Side-chain substitutions in a nanobody designed against a Eubacteriales regulatory protein

A helical methionine lies at the heart of this site, among aliphatic side chains from its own helix and the neighboring strands, with a few charged residues nearby. The target is a regulatory protein from Eubacteriales, or possibly one domain of it, and the binder is a nanobody. All structures and binding outcomes here are computed predictions, not experimental measurements.

Target sequence: MKFVDIGFGNIASAERILCIAAADSAPIRRMIQDARDRSMLVDACAGKKCRSVIVMDSDHVVTSAIEVNELREELRR

Starting nanobody: QLQLVESGGGLVQAGGSMRLSCAASRNIDDYFWGWHRQAPGKQRELVAKILYEFIVYADSVKGRFTISRDNTKNTVYLQMNSLKVEDTAVYYCAADKLFERGEYWGQGTQVTVSS

The predicted pose of the binder on its target:
């Protein structure tokens, strides 16, 4: 089982990641707030600017300060 | 009350290309929206789906298939290139919304890839 570093000592199972994207658009910001309101948000940004959004196969939404390209490279290893 | 209608299926030779379309009866830009397929005797499997900047592909189609959508026409497309015989299946348009139970499905369109 492979894990990916999502910042600040947090890791996520690579097999459970459905998709990732940059955290830049208004629709994605609304999705993050909806996840927060439903207690489906895992905030791994540790107070820094969130740079990426990860959707898990459980519908949990994870925010990370790691840029999406860095996450993609980590997942390829 | 969401209806999904597929079009574009048919017969194609291996190595060829085909584009599938799926029209939604209303705007569903906040849904994961895309395609599953079911080959004879096999379980239905995800092919591709899209929500905002998120795009998911099955490993077996990466690099060959491209999903896209046109929100002004409430339509999602699957461009299928470099088709193989093992791509033969009924392709279903499907939509689901994060954090909500239930999925909406089209009736399916047959894609047959001949050698």
């Amino acid at each position: 089982m492979k894990f990916v570093d999502i910042g600040f000592g947090n890791i996520a199972s690579a097999e459970r990641i459905l998709c990732i994207a940059a955290a830049d658009s208004a629709p994605i910001r609304r999705m993050i707030q909806d996840a927060r309101d439903r207690s489906m948000l895992v905030d791994a940004c540790a107070g820094k600017k969130c740079r990426s959004v990860i959707v898990m196969d459980s519908d949990h939404v994870v925010t990370s300060a790691i840029e999406v390209n860095e996450l993609r490279e980590e997942l390829r290893r | 009350q969401l209806q999904l209608v597929e079009s574009g299926g048919g017969l194609v030779q291996a190595g060829g290309s085909m584009r599938l379309s799926c029209a939604a009866s209303r705007n569903i830009d906040d849904y994961f929206w895309g395609w599953h397929r079911q080959a004879p005797g096999k379980q239905r499997e995800l092919v591709a789906k899209i929500l905002y900047e998120f795009i998911v592909y099955a490993d077996s189609v990466k690099g060959r298939f491209t999903i896209s959508r046109d929100n002004t026409k409430n339509t999602v497309y699957l461009q299928m290139n470099s088709l193989k015989v093992e791509d033969t299946a009924v392709y279903y348009c499907a939509a689901d919304k994060l954090f909500e139970r239930g999925e909406y499905w089209g009736q399916g369109t047959q894609v047959t890839v001949s050698s």

Numbering is sequential along each chain and follows no antibody scheme. In the starting model that methionine, target Met31, meets binder Tyr52 and Phe54 from CDR2 and Leu98 from CDR3. Each mutant carries one substitution in the nanobody and is compared with the incumbent, the best design so far, from which it is made.

Lys49Tyr replaces a CDR2 lysine that rests against target Leu18. The mutant ranks worse than the starting design and has no reliably modelled pose. A rigid ring may fit poorly where the slender lysine chain can bend around the leucine.

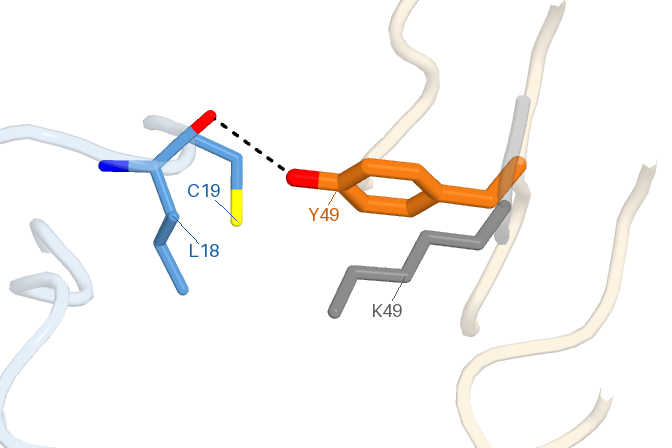
Binder Lys49Tyr with target Leu18 and Cys19, showing the old side chain in gray, the new one in orange and the target residues in blue. Throughout, dashed lines are the polar contacts of just the one model drawn; the discussion ignores those that don't recur across predictions.

Val56Tyr alters a CDR2 valine that contacts Leu18 and Cys19 on a target strand. The substitution is predicted to strengthen binding, and this mutant becomes the incumbent. Tyr56 keeps only the Leu18 contact, while binder Phe32 now reaches target Val55. The benefit may therefore lie partly in how the neighboring side chains settle.

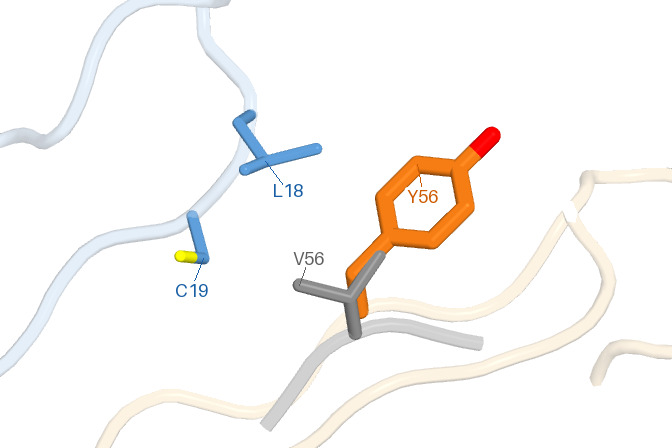
Binder Val56Tyr beside target Leu18 and Cys19.

Phe99Gln exchanges a CDR3 ring that lies against target Asp34, Ala35, Arg38, Met40, Asp59 and Val61, at a position whose backbone hydrogen-bonds to Asp59. The mutant scores far below the incumbent and cannot be placed with confidence. Glutamine probably lacks the broad nonpolar face needed to span this stretch between helix and strand.

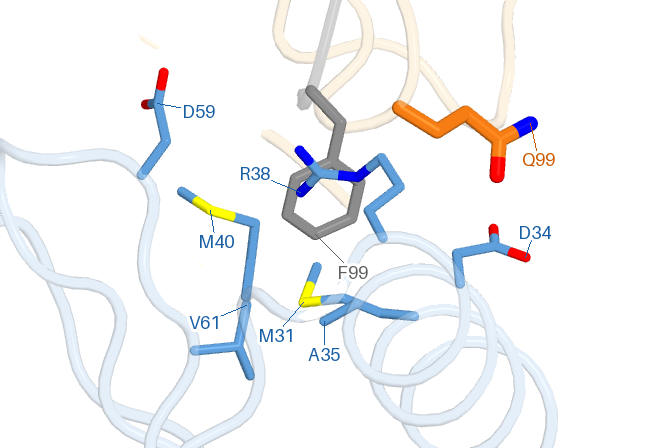
Binder Phe99Gln among target Met31, Asp34, Ala35, Arg38, Met40, Asp59 and Val61.

Leu98Val shortens the adjacent CDR3 residue, which touches target Met31 and Asp59. It is strongly disfavored by the calculation, and no dependable pose emerges. Valine is still hydrophobic, but it branches closer to the backbone and may not reach the methionine.

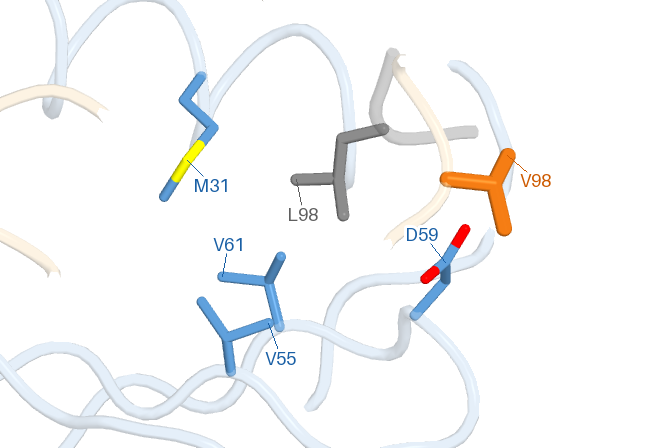
Binder Leu98Val, laid onto the earlier design's pose, with target Met31, Val55, Asp59 and Val61.

Ile55Thr puts a small polar side chain at a CDR2 position that only grazes target Cys19. The mutant ranks far worse, with its placement uncertain. So faint a contact does not explain the loss; the isoleucine may instead support the nanobody's own structure.

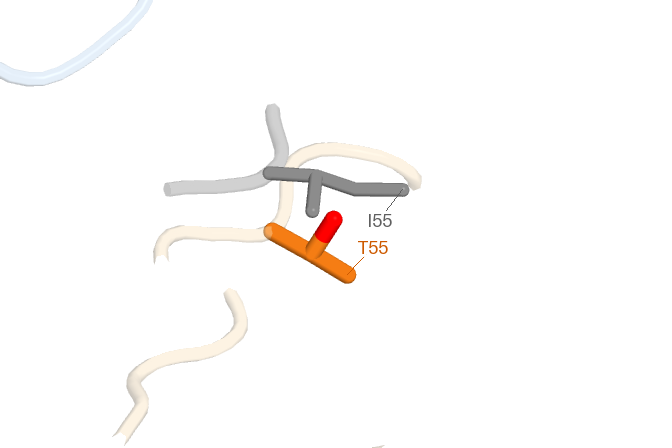
Binder Ile55Thr, with no target residue close enough to be drawn.

Tyr52Lys replaces a CDR2 ring that, in the incumbent, leans on Pro27 and Ile28 of the target helix. Binding is predicted to weaken greatly, and the model settles on no clear arrangement. A flexible, charged side chain is probably a poor cover for this nonpolar patch.

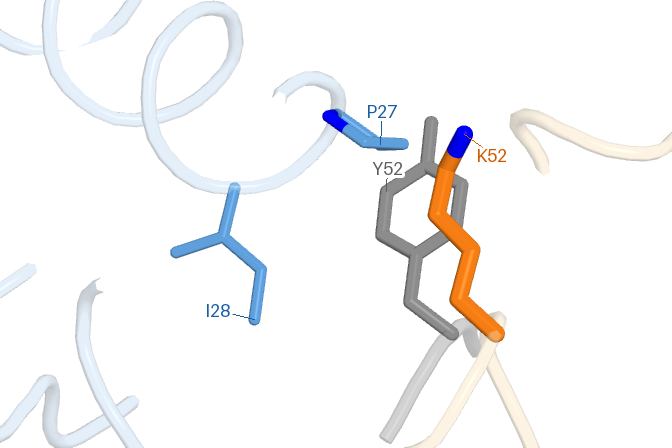
Binder Tyr52Lys, laid onto the earlier design's pose, with target Pro27 and Ile28.

Tyr56Trp enlarges the recently introduced ring next to target Leu18. This mutant scores far below the incumbent, so tyrosine stays. There is no trustworthy pose to inspect, but the indole may be too wide for the space, or the tyrosine hydroxyl may matter.

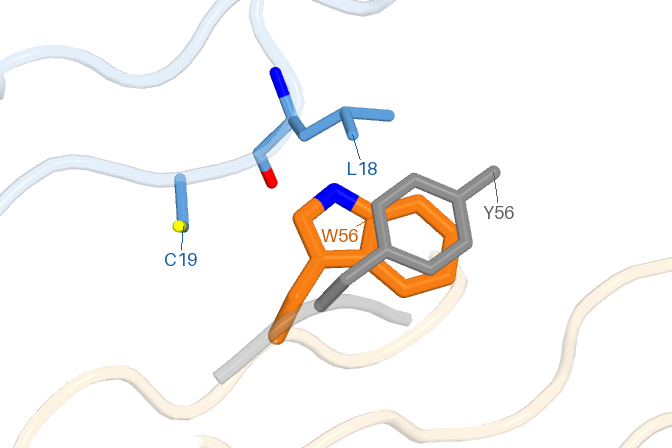
Binder Tyr56Trp beside target Leu18 and Cys19.

Asp96Arg reverses the charge of a CDR3 residue that has no consistent contact with the target. The calculation favors it, and it is carried forward with Tyr56. Arg96 forms a salt bridge with target Asp59, and binder Tyr52 regains its starting contact with target Met31. The likely gain is electrostatic, since a long cationic side chain can pair with a carboxylate that aspartate would tend to repel.

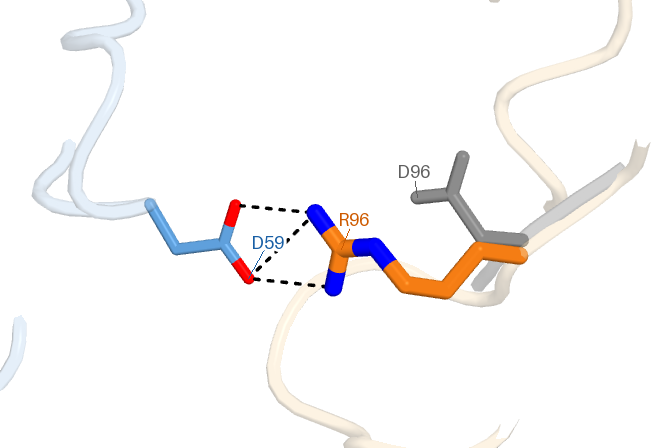
Binder Asp96Arg with target Asp59.

Ile55Glu introduces an acid where the isoleucine just brushes target Cys19. Against the new incumbent it ranks far worse and yields no convincing complex. Target contacts again offer little explanation, although this result and the threonine one together suggest that the position needs nonpolar character.

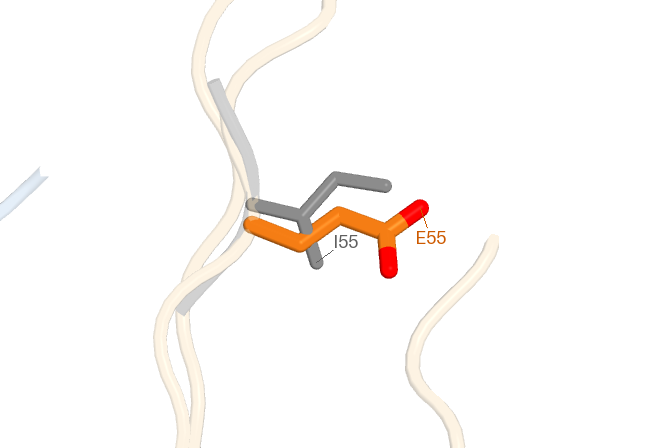
Binder Ile55Glu, with no target residue near enough to show.

Glu100Leu removes a CDR3 charge in marginal contact with target Arg38 and Asp59. The mutant ranks about level with the incumbent and is not retained. Leucine skims the same residues, and binder Tyr52 loses its contact with target Met31. Neither side chain at position 100 appears to contribute much to the interface.

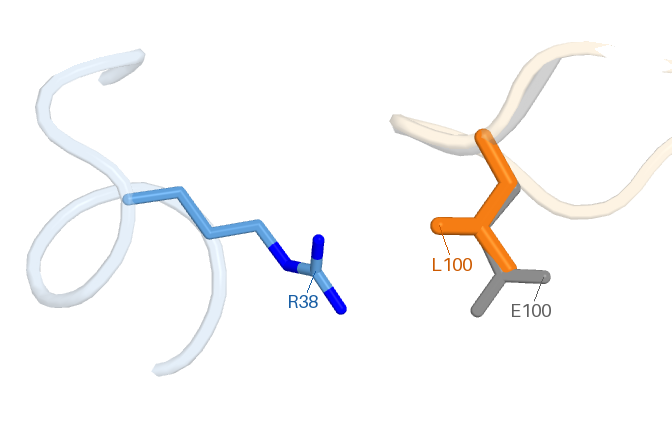
Binder Glu100Leu with target Arg38.

Tyr52Met offers a flexible nonpolar chain in place of the ring that now covers target Pro27, Ile28 and Met31. The calculation strongly disfavors it and leaves the pose unresolved. As methionine and lysine both fare badly, the helix probably calls for the flat shape of a ring, beyond hydrophobicity alone.

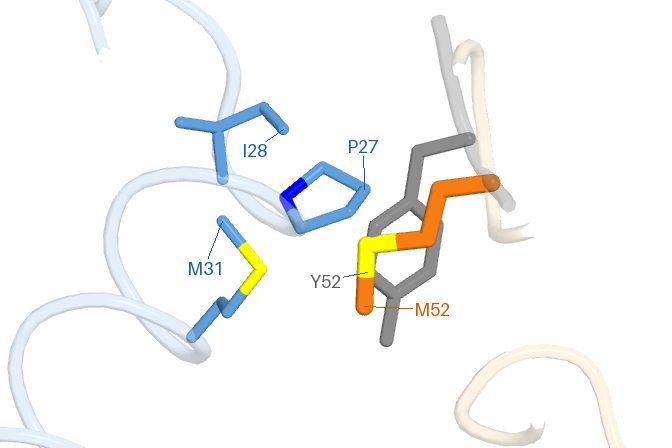
Binder Tyr52Met with target Pro27, Ile28 and Met31.

Leu98Pro places a cyclic residue where leucine meets target Met31 and Asp59. It is predicted to weaken binding sharply, and no reliable pose is found. Proline has less reach and also restricts the backbone, either of which could disturb this part of CDR3.

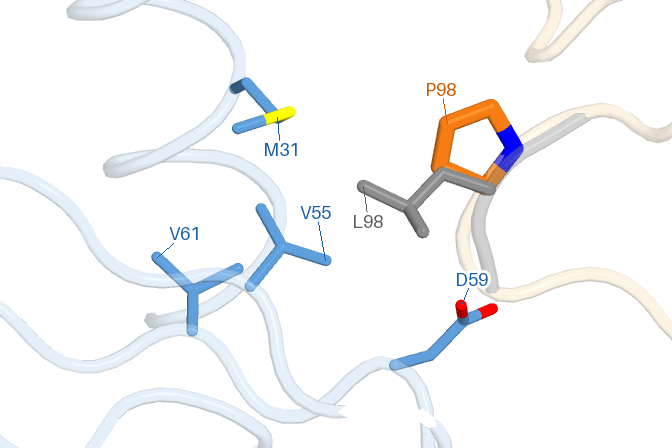
Binder Leu98Pro with target Met31, Val55, Asp59 and Val61.

Phe32Met changes the CDR1 residue that sits on target Leu18, Cys19 and Val55. The mutant scores far below the incumbent, and its position on the target is ill defined. A rigid phenyl ring plausibly covers these strand residues more fully than a narrow thioether chain can.

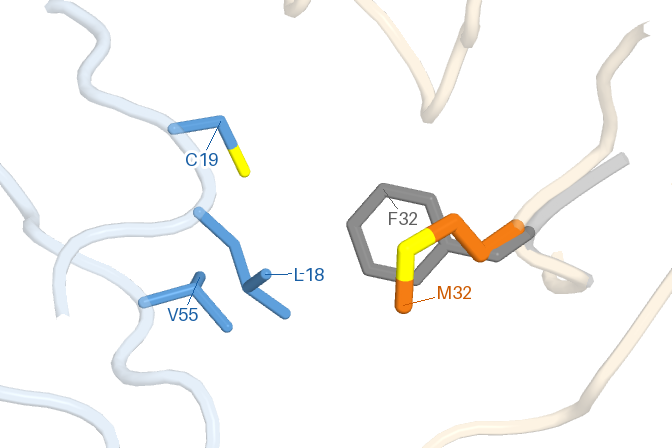
Binder Phe32Met with target Leu18, Cys19 and Val55.

Leu98Gly deletes the side chain that contacts target Met31 and Asp59. The mutant ranks far worse. Glycine makes no lasting contact and the pose shifts, so that binder Phe32 leaves target Leu18, Cys19 and Val55. In the new arrangement binder Lys49 forms a salt bridge with target Asp59, binder Arg96 presses against that same aspartate, and binder Tyr52 hydrogen-bonds to target Asp34. These largely polar gains apparently cannot repay the lost nonpolar packing.

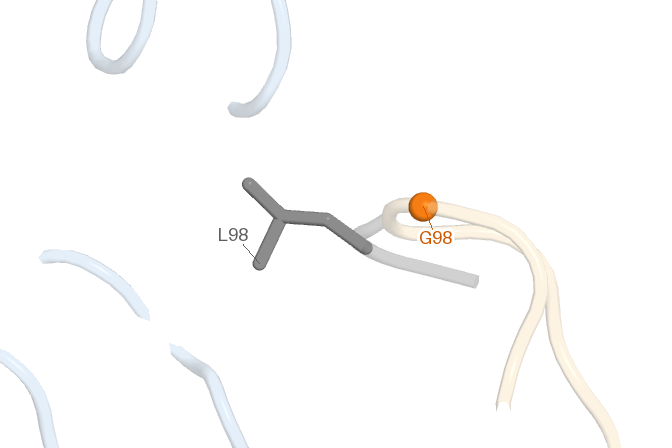
Binder Leu98Gly, with the old binder laid onto the new pose and no target residue close enough to be drawn.

Phe54Leu trims a CDR2 side chain surrounded by target Cys19, Ile20, Ala21, Ile28, Met31, Val53 and Val55. This mutant scores above the incumbent and takes its place. Leu54 keeps all those contacts except Val53, while binder Glu53 gives up target Ile28 and recovers its starting hydrogen bond to target Ser25. Leucine may fit the hydrophobic pocket between strand and helix more comfortably, allowing its neighbor to adjust.

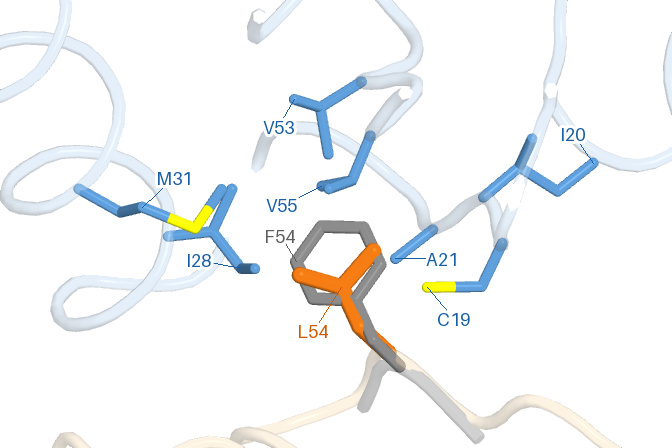
Binder Phe54Leu among target Cys19, Ile20, Ala21, Ile28, Met31, Val53 and Val55.

Ile55Tyr brings a ring to the position in glancing contact with target Cys19. It ranks worse, and isoleucine is kept. The tyrosine only skirts target Leu18 and Cys19, which does not account for the decline. Its partly nonpolar bulk may be why it costs less than threonine or glutamate.

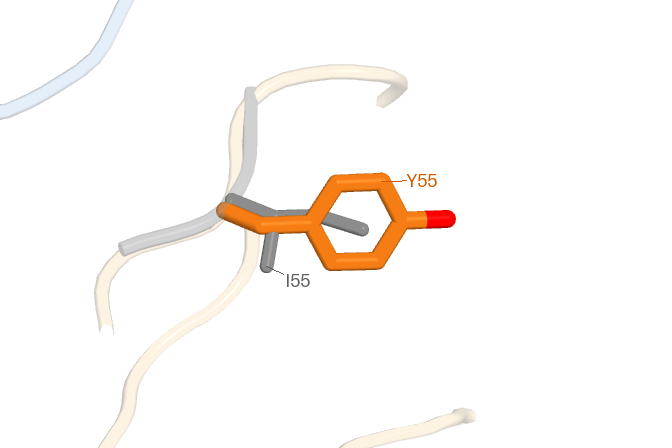
Binder Ile55Tyr, with no target residue within drawing range.

Ile28Val shortens the nanobody's own Ile28, a CDR1 residue with no persistent target contact. Predicted binding is essentially unchanged, and the incumbent stands. Valine likewise stays out of the interface, so the missing carbon presumably matters little.

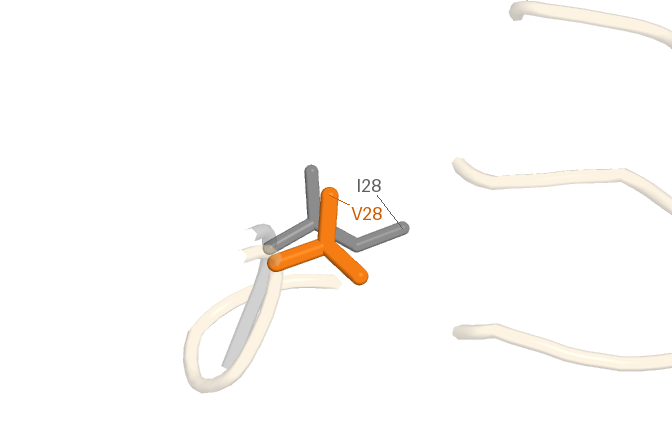
Binder Ile28Val, with no target residue close enough to appear.

Phe99Pro alters both the ring that lies against target Asp34, Ala35, Arg38, Met40, Asp59 and Val61 and the backbone that hydrogen-bonds to Asp59. The substitution is heavily disfavored by the calculation, which gives no credible pose. Proline has no aromatic surface or amide hydrogen and may also bend the loop, so both packing and hydrogen bonding could suffer.

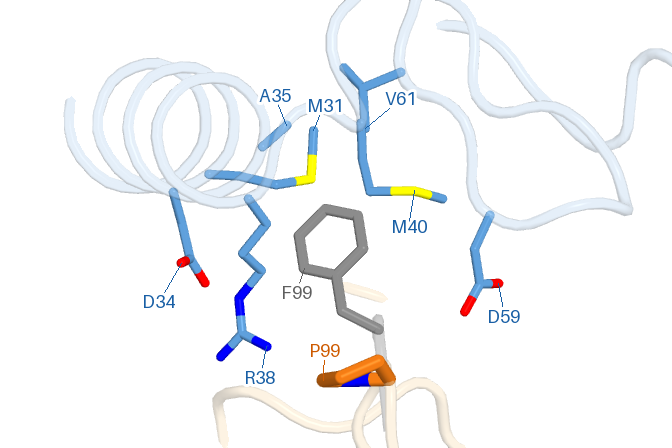
Binder Phe99Pro, laid onto the earlier design's pose, with target Met31, Asp34, Ala35, Arg38, Met40, Asp59 and Val61.

Phe32Leu puts a branched aliphatic residue where the CDR1 ring meets target Leu18, Cys19 and Val55. The mutant ranks far worse and has no well-defined placement. As with methionine, a nonpolar chain seems unable to stand in for the ring here, even though the same exchange is favored at binder position 54.

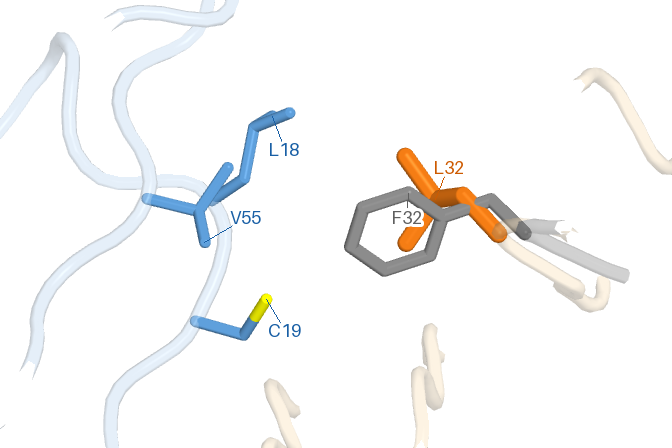
Binder Phe32Leu with target Leu18, Cys19 and Val55.

The best design of the series combines Val56Tyr, Asp96Arg and Phe54Leu. It ranks far better than the starting nanobody, and its interface is predicted with confidence.

Final nanobody: QLQLVESGGGLVQAGGSMRLSCAASRNIDDYFWGWHRQAPGKQRELVAKILYELIYYADSVKGRFTISRDNTKNTVYLQMNSLKVEDTAVYYCAARKLFERGEYWGQGTQVTVSS

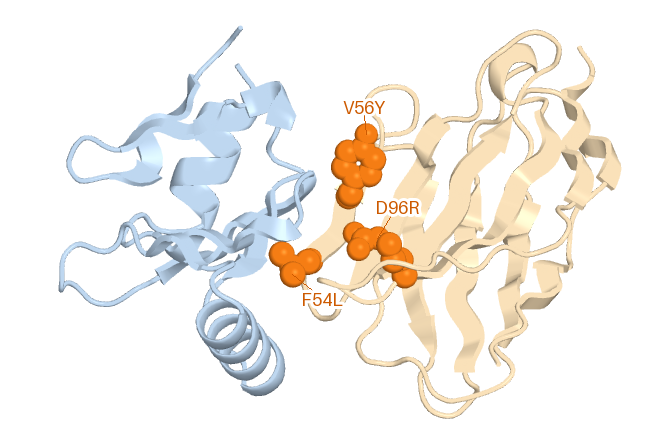
The whole final complex, with the target in pale blue, the binder in pale orange and the side chains that differ from the start as orange spheres.

For this target, the predictions favor a binder that covers the nonpolar surface between helix and strands with closely fitted side chains. Aromatic residues are preferred at binder Phe32, over target Leu18, Cys19 and Val55, and at binder Tyr52, along target Pro27, Ile28 and Met31. The same holds for binder Phe99, which spans helix and strand and hydrogen-bonds through its backbone to target Asp59. Leucine is the best residue tried at binder positions 54 and 98, both in contact with target Met31, and tyrosine is the best at position 56, beside target Leu18.

Around this core, the predictions favor arginine at binder position 96 to pair with target Asp59. The best model also keeps binder Lys49 against target Leu18, binder Glu53 hydrogen-bonded to target Ser25, and binder Ile55 despite its minimal contact. Binder positions 28 and 100 tolerate the substitution tried at each. The calculations argue against removing the rings at binder positions 32, 52 and 99, shortening Leu98, placing proline at 98 or 99, making position 55 polar or aromatic, and introducing tyrosine at 49 or tryptophan at 56.